# Side-chain swaps in a minibinder against a DUF1844 protein

The target is a bacterial DUF1844 domain-containing protein, and the sequence used here may represent just one domain of it. Its site combines a largely hydrophobic helical surface with neighbouring loops.

Target sequence: MADEKQPAPIDFYTFVLSLGSSAFVHLGDAPHPETGEIAQANLLLAKQTIDILSMLAEKTKGNLTDEEARFLENLLTDLRLRYVGKSSGR

Starting minibinder, 66 residues: SPRRRRARRAALAFLRWFVRRARNFGLTDRQIERIAKWEARLVAPDSPDLQDLFMEVFREVMEELR

Folding the sequences together gives this model.
Amino acid sequence: MADEKQPAPIDFYTFVLSLGSSAFVHLGDAPHPETGEIAQANLLLAKQTIDILSMLAEKTKGNLTDEEARFLENLLTDLRLRYVGKSSGR
Amino acid sequence: SPRRRRARRAALAFLRWFVRRARNFGLTDRQIERIAKWEARLVAPDSPDLQDLFMEVFREVMEELR
């Protein structure tokens, strides 16, 4: 019989939200999972993480379900608005 | 142990934020659990015991926020 004990492959939502959570942490809008603390924003890392998600959106265009596309779009919209607010308000 | 207590506090803070965020995006409890398992491996890649602790806290948070 096939061995079905292998961990399931990463799925779209797991990859995207894990990366999005990292972006929220870099923006100073989420507690860090290792410390439990909300740290000062690191806008360089936040931008890099948001840019990765943006590239994913472009490379997956036309290949996502409507639900997946809405999820990624909503996440990116939220992150971009937060990034702009942090970068302009210093 | 002090390390375990710190890890538990950190997991609790993060997972309360994370579960609320994921539910606001309309994710199912099964999807949220899969992401939490992934995060446990990222947070404590070399410690299965700490990964298990993270998932214990996750289940507590899921009940708390039900």

On the target, Y13, T14, L17, S18, S21 and F24 form one helical stretch of the site, and F71, N74, L75 and D78 form another. Loops supply I10, D11 and the run from D29 to G36. The binder's first helix lies against both helical stretches and the longer loop, while its second helix sits mainly over the region around target T14.

Every structure and binding effect described here is a computational prediction, not a measurement. Each design makes one swap in the incumbent, the best design so far, and is compared with it.

## F14L

F14L scores below the starting design. Binder F14, in the first helix, rests against P33 in the target loop. The leucine variant cannot be placed reliably on the target, so its contacts are unknown. Aromatic rings often stack well on proline, and leucine may be a poor substitute for that flat face. The starting design remains the incumbent.

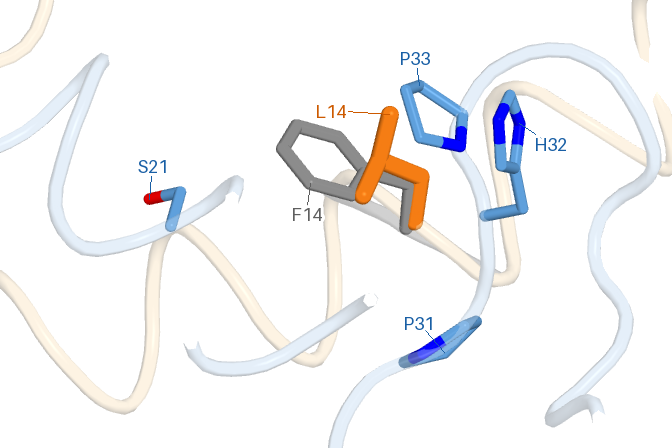
F14L, laid onto the earlier design's pose, with the old side chain in gray, the new one in orange and target S21, P31, H32 and P33 in blue. Throughout, dashed lines are the polar contacts of just the one model drawn; the text goes by what most predictions agree on, which may be fewer bonds.

## W38H

The W38H design scores far above the incumbent. In the binder's second helix, tryptophan touches target I10 and T14, whereas histidine touches only T14. No added contact explains the gain, but one possibility is that the double ring is too bulky for the helix to settle well here. H38 is carried forward.

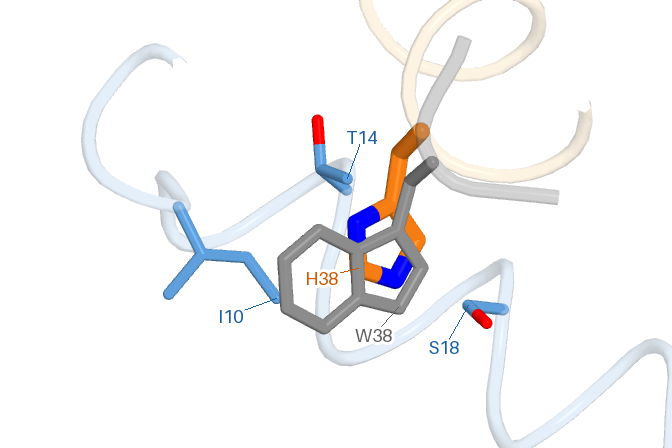
W38H beside target I10, T14 and S18.

## F14L with H38 in place

On the new incumbent, F14L is predicted to be severely damaging. The swap again removes the ring that lies on target P33, and again no dependable binding geometry emerges. Seeing this in both backgrounds strengthens the inference that binder F14 helps anchor the target loop. Phenylalanine stays.

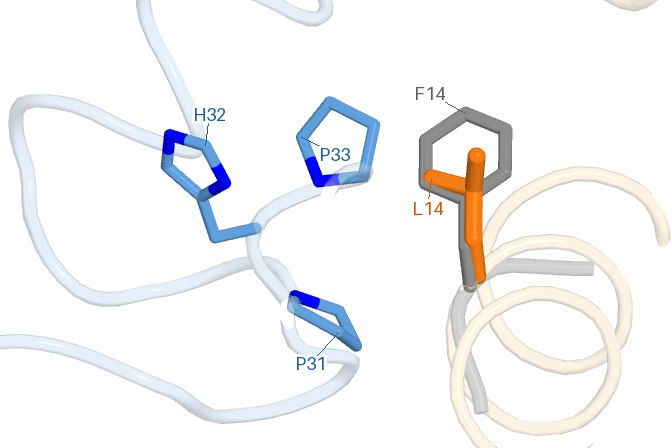
F14L beside target P31, H32 and P33.

## A10L

A10L scores far below the incumbent and is dropped. Alanine in the binder's first helix fits against target E34 and T35, while leucine keeps only T35. Elsewhere, binder A13 loses target P31 and binder R41 loses target P7, although binder I35 gains target Y13. These scattered changes suggest that the larger side chain lacks room against the loop and shifts the binder.

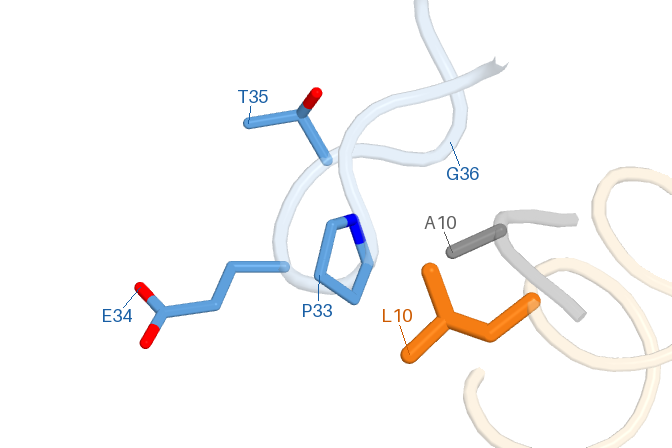
A10L with target loop residues P33, E34, T35 and G36.

## F18S

F18S is predicted to be tolerated, with little change either way. Binder F18, in the first helix, contacts target L17, and serine finds no lasting partner. Meanwhile binder F25 picks up L17 and binder H38 reaches target I10, which may make up for the missing ring. The incumbent keeps F18.

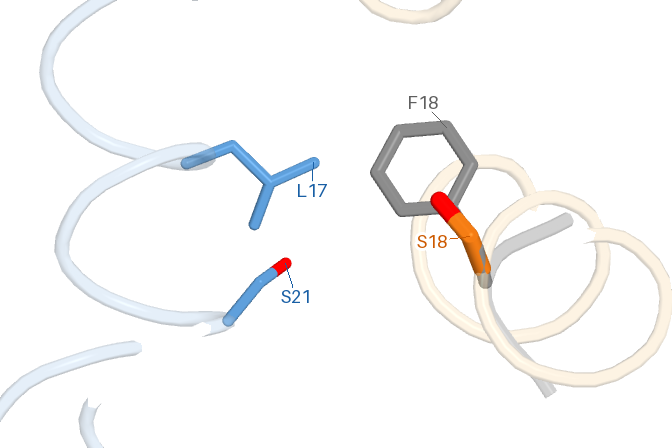
F18S near target L17 and S21.

## P48E

The P48E design scores about level with the incumbent. Position 48 lies in the binder's third helix, where neither proline nor glutamate holds a contact with the target. That probably explains why such different side chains fare alike. The swap is not kept.

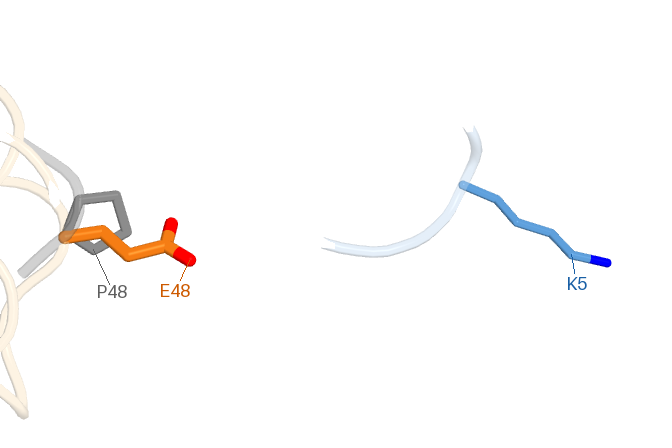
P48E shown with target K5.

## H38F

Swapping H38 for phenylalanine is predicted to be tolerated, without a clear gain. The new ring keeps histidine's contact with target T14 and adds target I10 and S18. Since a polar and a nonpolar single ring do about equally well, tryptophan's drawback seems more likely to be size than hydrophobicity. H38 remains.

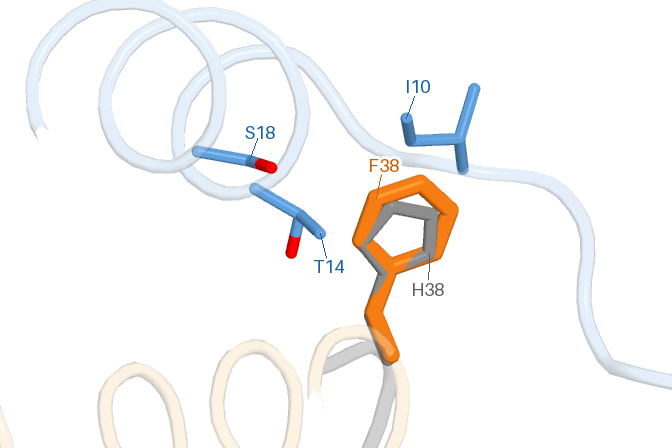
H38F beside target I10, T14 and S18.

## Q31A

Q31A scores below the incumbent. Glutamine, early in the binder's second helix, only grazes target Y13, and alanine has no persistent contact. So faint an interaction does not readily explain the drop, though a longer polar side chain may suit this edge of the interface. Q31 is retained.

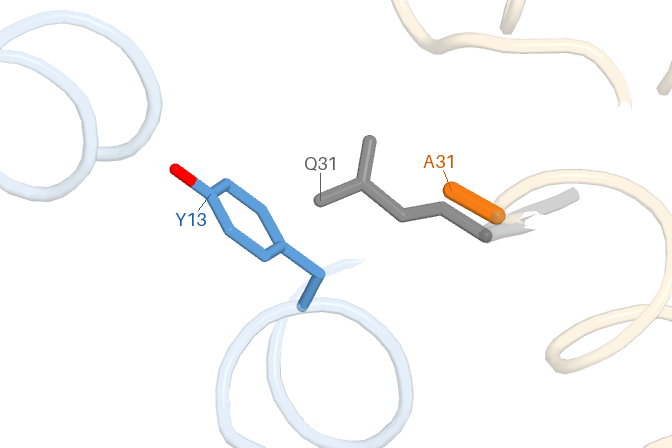
Q31A near target Y13.

## R41P

The R41P swap is predicted to be damaging. Binder R41 leans on target P7, a contact that proline does not make. Proline also lacks the backbone amide hydrogen needed for helical hydrogen bonding, so the cost could come from a disturbed second helix as well as from the lost contact. Arginine stays.

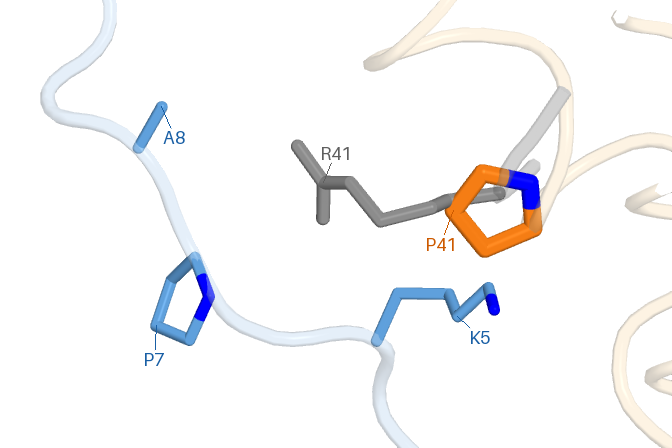
R41P with target K5, P7 and A8.

## I35V

With I35V, the design scores above the incumbent and replaces it. Both side chains sit in the binder's second helix against target T14 and L17, so the partners alone do not account for the gain. Valine keeps the branched, hydrophobic character with one carbon fewer, and may fit more comfortably against the target helix. The incumbent now carries W38H/I35V.

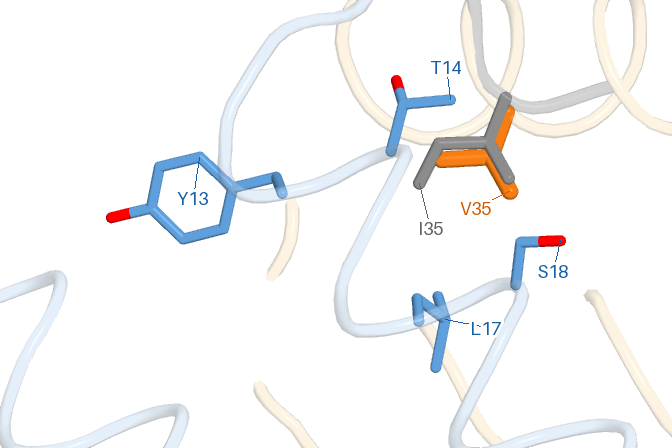
I35V facing target Y13, T14, L17 and S18.

## F25Y

F25Y is predicted to be advantageous. Phenylalanine at the end of the binder's first helix lies against target F71, N74 and L75. Tyrosine preserves those contacts and also meets target D78, forming a hydrogen bond with it. A hydroxyl plausibly suits this spot, where a hydrophobic patch borders a carboxylate.

Elsewhere, binder W17 loses a hydrogen bond to the backbone of target D29, and binder R21 is no longer close to the like charge of target R82, which may ease repulsion. The incumbent becomes W38H/I35V/F25Y.

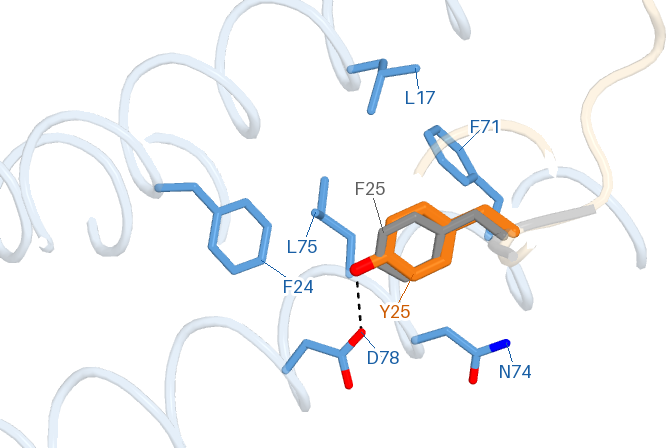
F25Y among target L17, F24, F71, N74, L75 and D78.

## P48E with V35 and Y25 in place

In this background, P48E again scores about the same as the incumbent. Neither residue engages the target steadily, consistent with this third-helix position lying outside the interface. P48 stays.

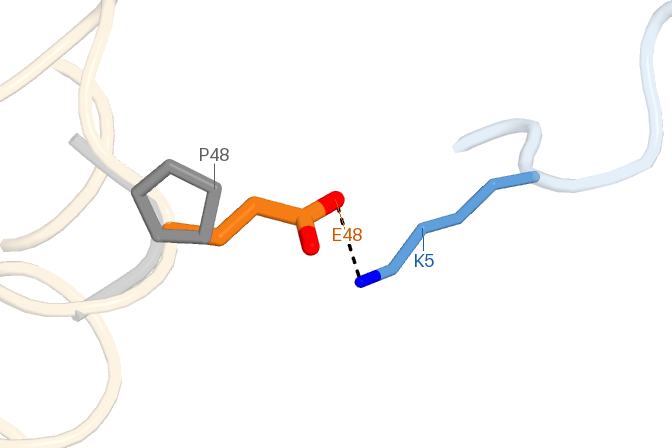
P48E shown with target K5.

## V43K

The V43K design scores below the incumbent and is set aside. Valine at the end of the binder's second helix touches target P33 and E34. Lysine keeps only P33 and forms no salt bridge with E34, despite their opposite charges. New contacts from binder H38 to target I10 and from binder R41 to target P7 come with the swap, yet the net loss suggests that this spot on the loop prefers a nonpolar partner.

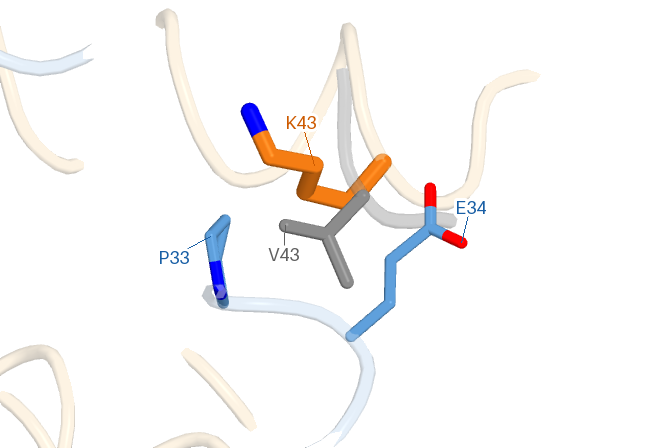
V43K beside target P33 and E34.

## R21M

R21M is predicted to be roughly neutral. Arginine in the binder's first helix lies along target F24 and forms a salt bridge with target D78. Methionine gives up both and contacts target L17 instead. The new hydrophobic packing may offset those losses, so the salt bridge appears replaceable in this background. The incumbent keeps R21.

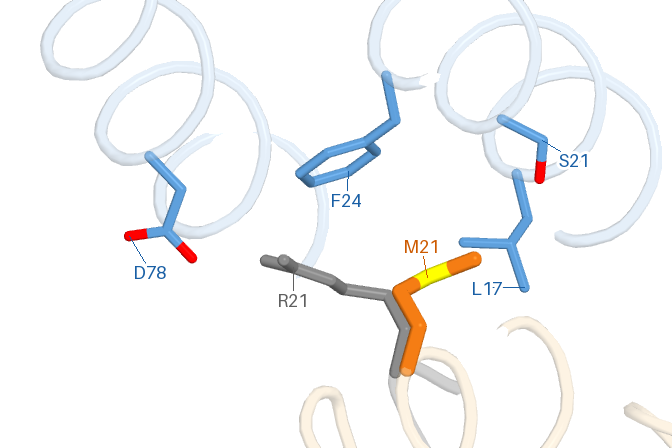
R21M with target L17, S21, F24 and D78.

## Q31R

Q31R scores on a par with the incumbent. Binder Q31 now rests against target Y13, and arginine maintains that contact while adding a salt bridge to target E67. An ion pair at the rim may gain little over interactions with water. Taken with Q31A, the result suggests that reaching Y13 matters more than charge. The swap is not carried forward.

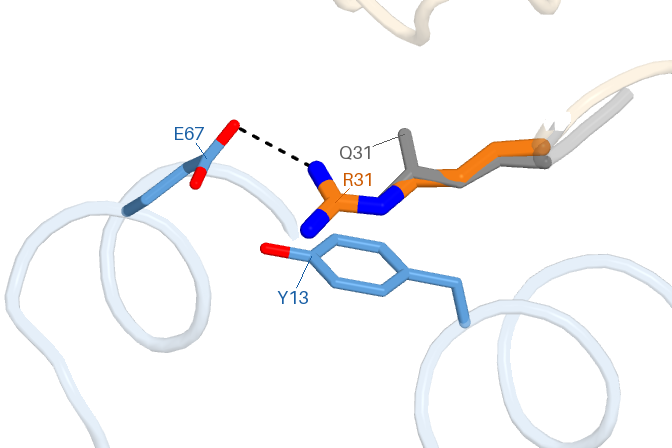
Q31R near target Y13 and E67.

## V43L

The V43L swap is predicted to be tolerated but brings no advantage. Leucine touches target P33 and E34 just as valine does. The contrast with lysine suggests that this binder position has room for a somewhat larger side chain, provided it is nonpolar. V43 remains.

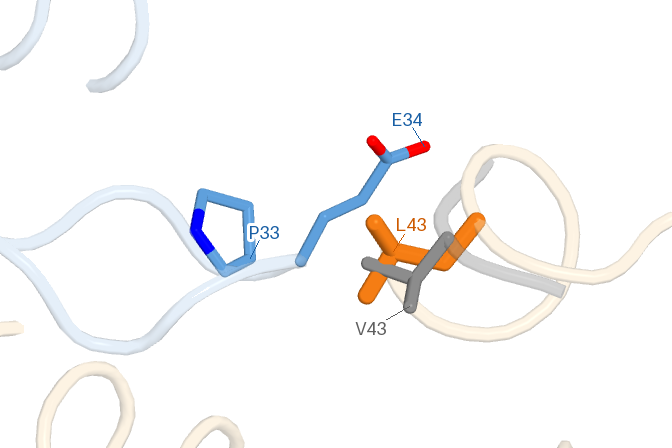
V43L beside target P33 and E34.

## Y25W

Y25W scores far below the incumbent. Tryptophan still hydrogen-bonds to target D78 and touches target F71 and L75, but its packing moves from target N74 and D78 to L17 and F24. Binder R21 also loses its salt bridge to D78. Because R21M gives up that bridge at no clear cost, poor accommodation of the larger ring seems the likelier cause. Tyrosine is kept.

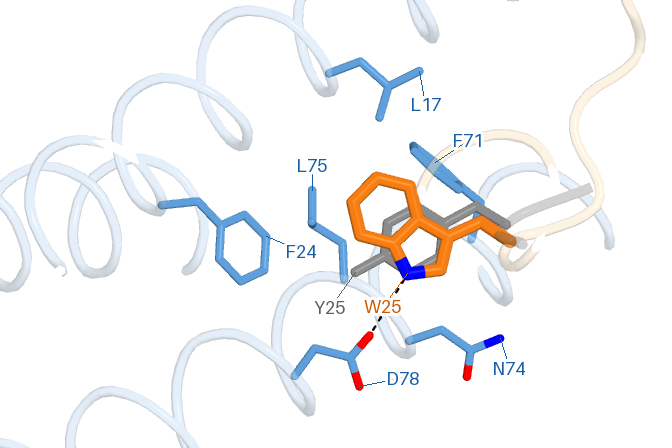
Y25W among target L17, F24, F71, N74, L75 and D78.

## F25Y/I35V/H38 in the full complex

The best design of the series carries F25Y/I35V/W38H. It scores far above the starting design, and its interface is predicted with confidence.

Final sequence: SPRRRRARRAALAFLRWFVRRARNYGLTDRQIERVAKHEARLVAPDSPDLQDLFMEVFREVMEELR

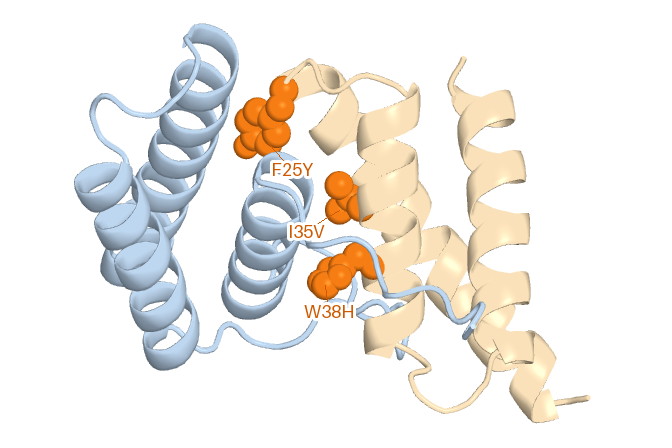
The whole complex, with the target in pale blue, the binder in pale orange and the side chains changed by F25Y/I35V/W38H as orange spheres.

## What this target wants from a binder

Against the target loop from P31 to G36, the predictions favor a small residue at binder position 10, an aromatic ring at 14 and an aliphatic side chain, valine or leucine, at 43. Binder A13 and W17 also contact this loop, with W17 extending to target S21 and F24, but neither is varied here.

Against the target helices, the favored residue at binder position 25 is tyrosine, which covers target F71, N74 and L75 and hydrogen-bonds to D78. Around target T14, modest size scores best: valine at binder position 35 and a single ring, histidine or phenylalanine, at 38. Binder position 31 does better with a side chain long enough to reach target Y13, such as glutamine or arginine. The modelled interface also includes binder L27 against target Y13 and F71, and a hydrogen bond from binder E39 to target S18, both untested by swaps. Binder positions 18, 21 and 48 accept the replacements tried.

For predicted binding, the choices to avoid in the binder are tryptophan at 25 or 38, leucine at 10 or 14, alanine at 31, proline at 41 and lysine at 43. Extra contacts or an added salt bridge do not by themselves lift a design, and the predictions appear to favor side chains sized to the space the target leaves for them.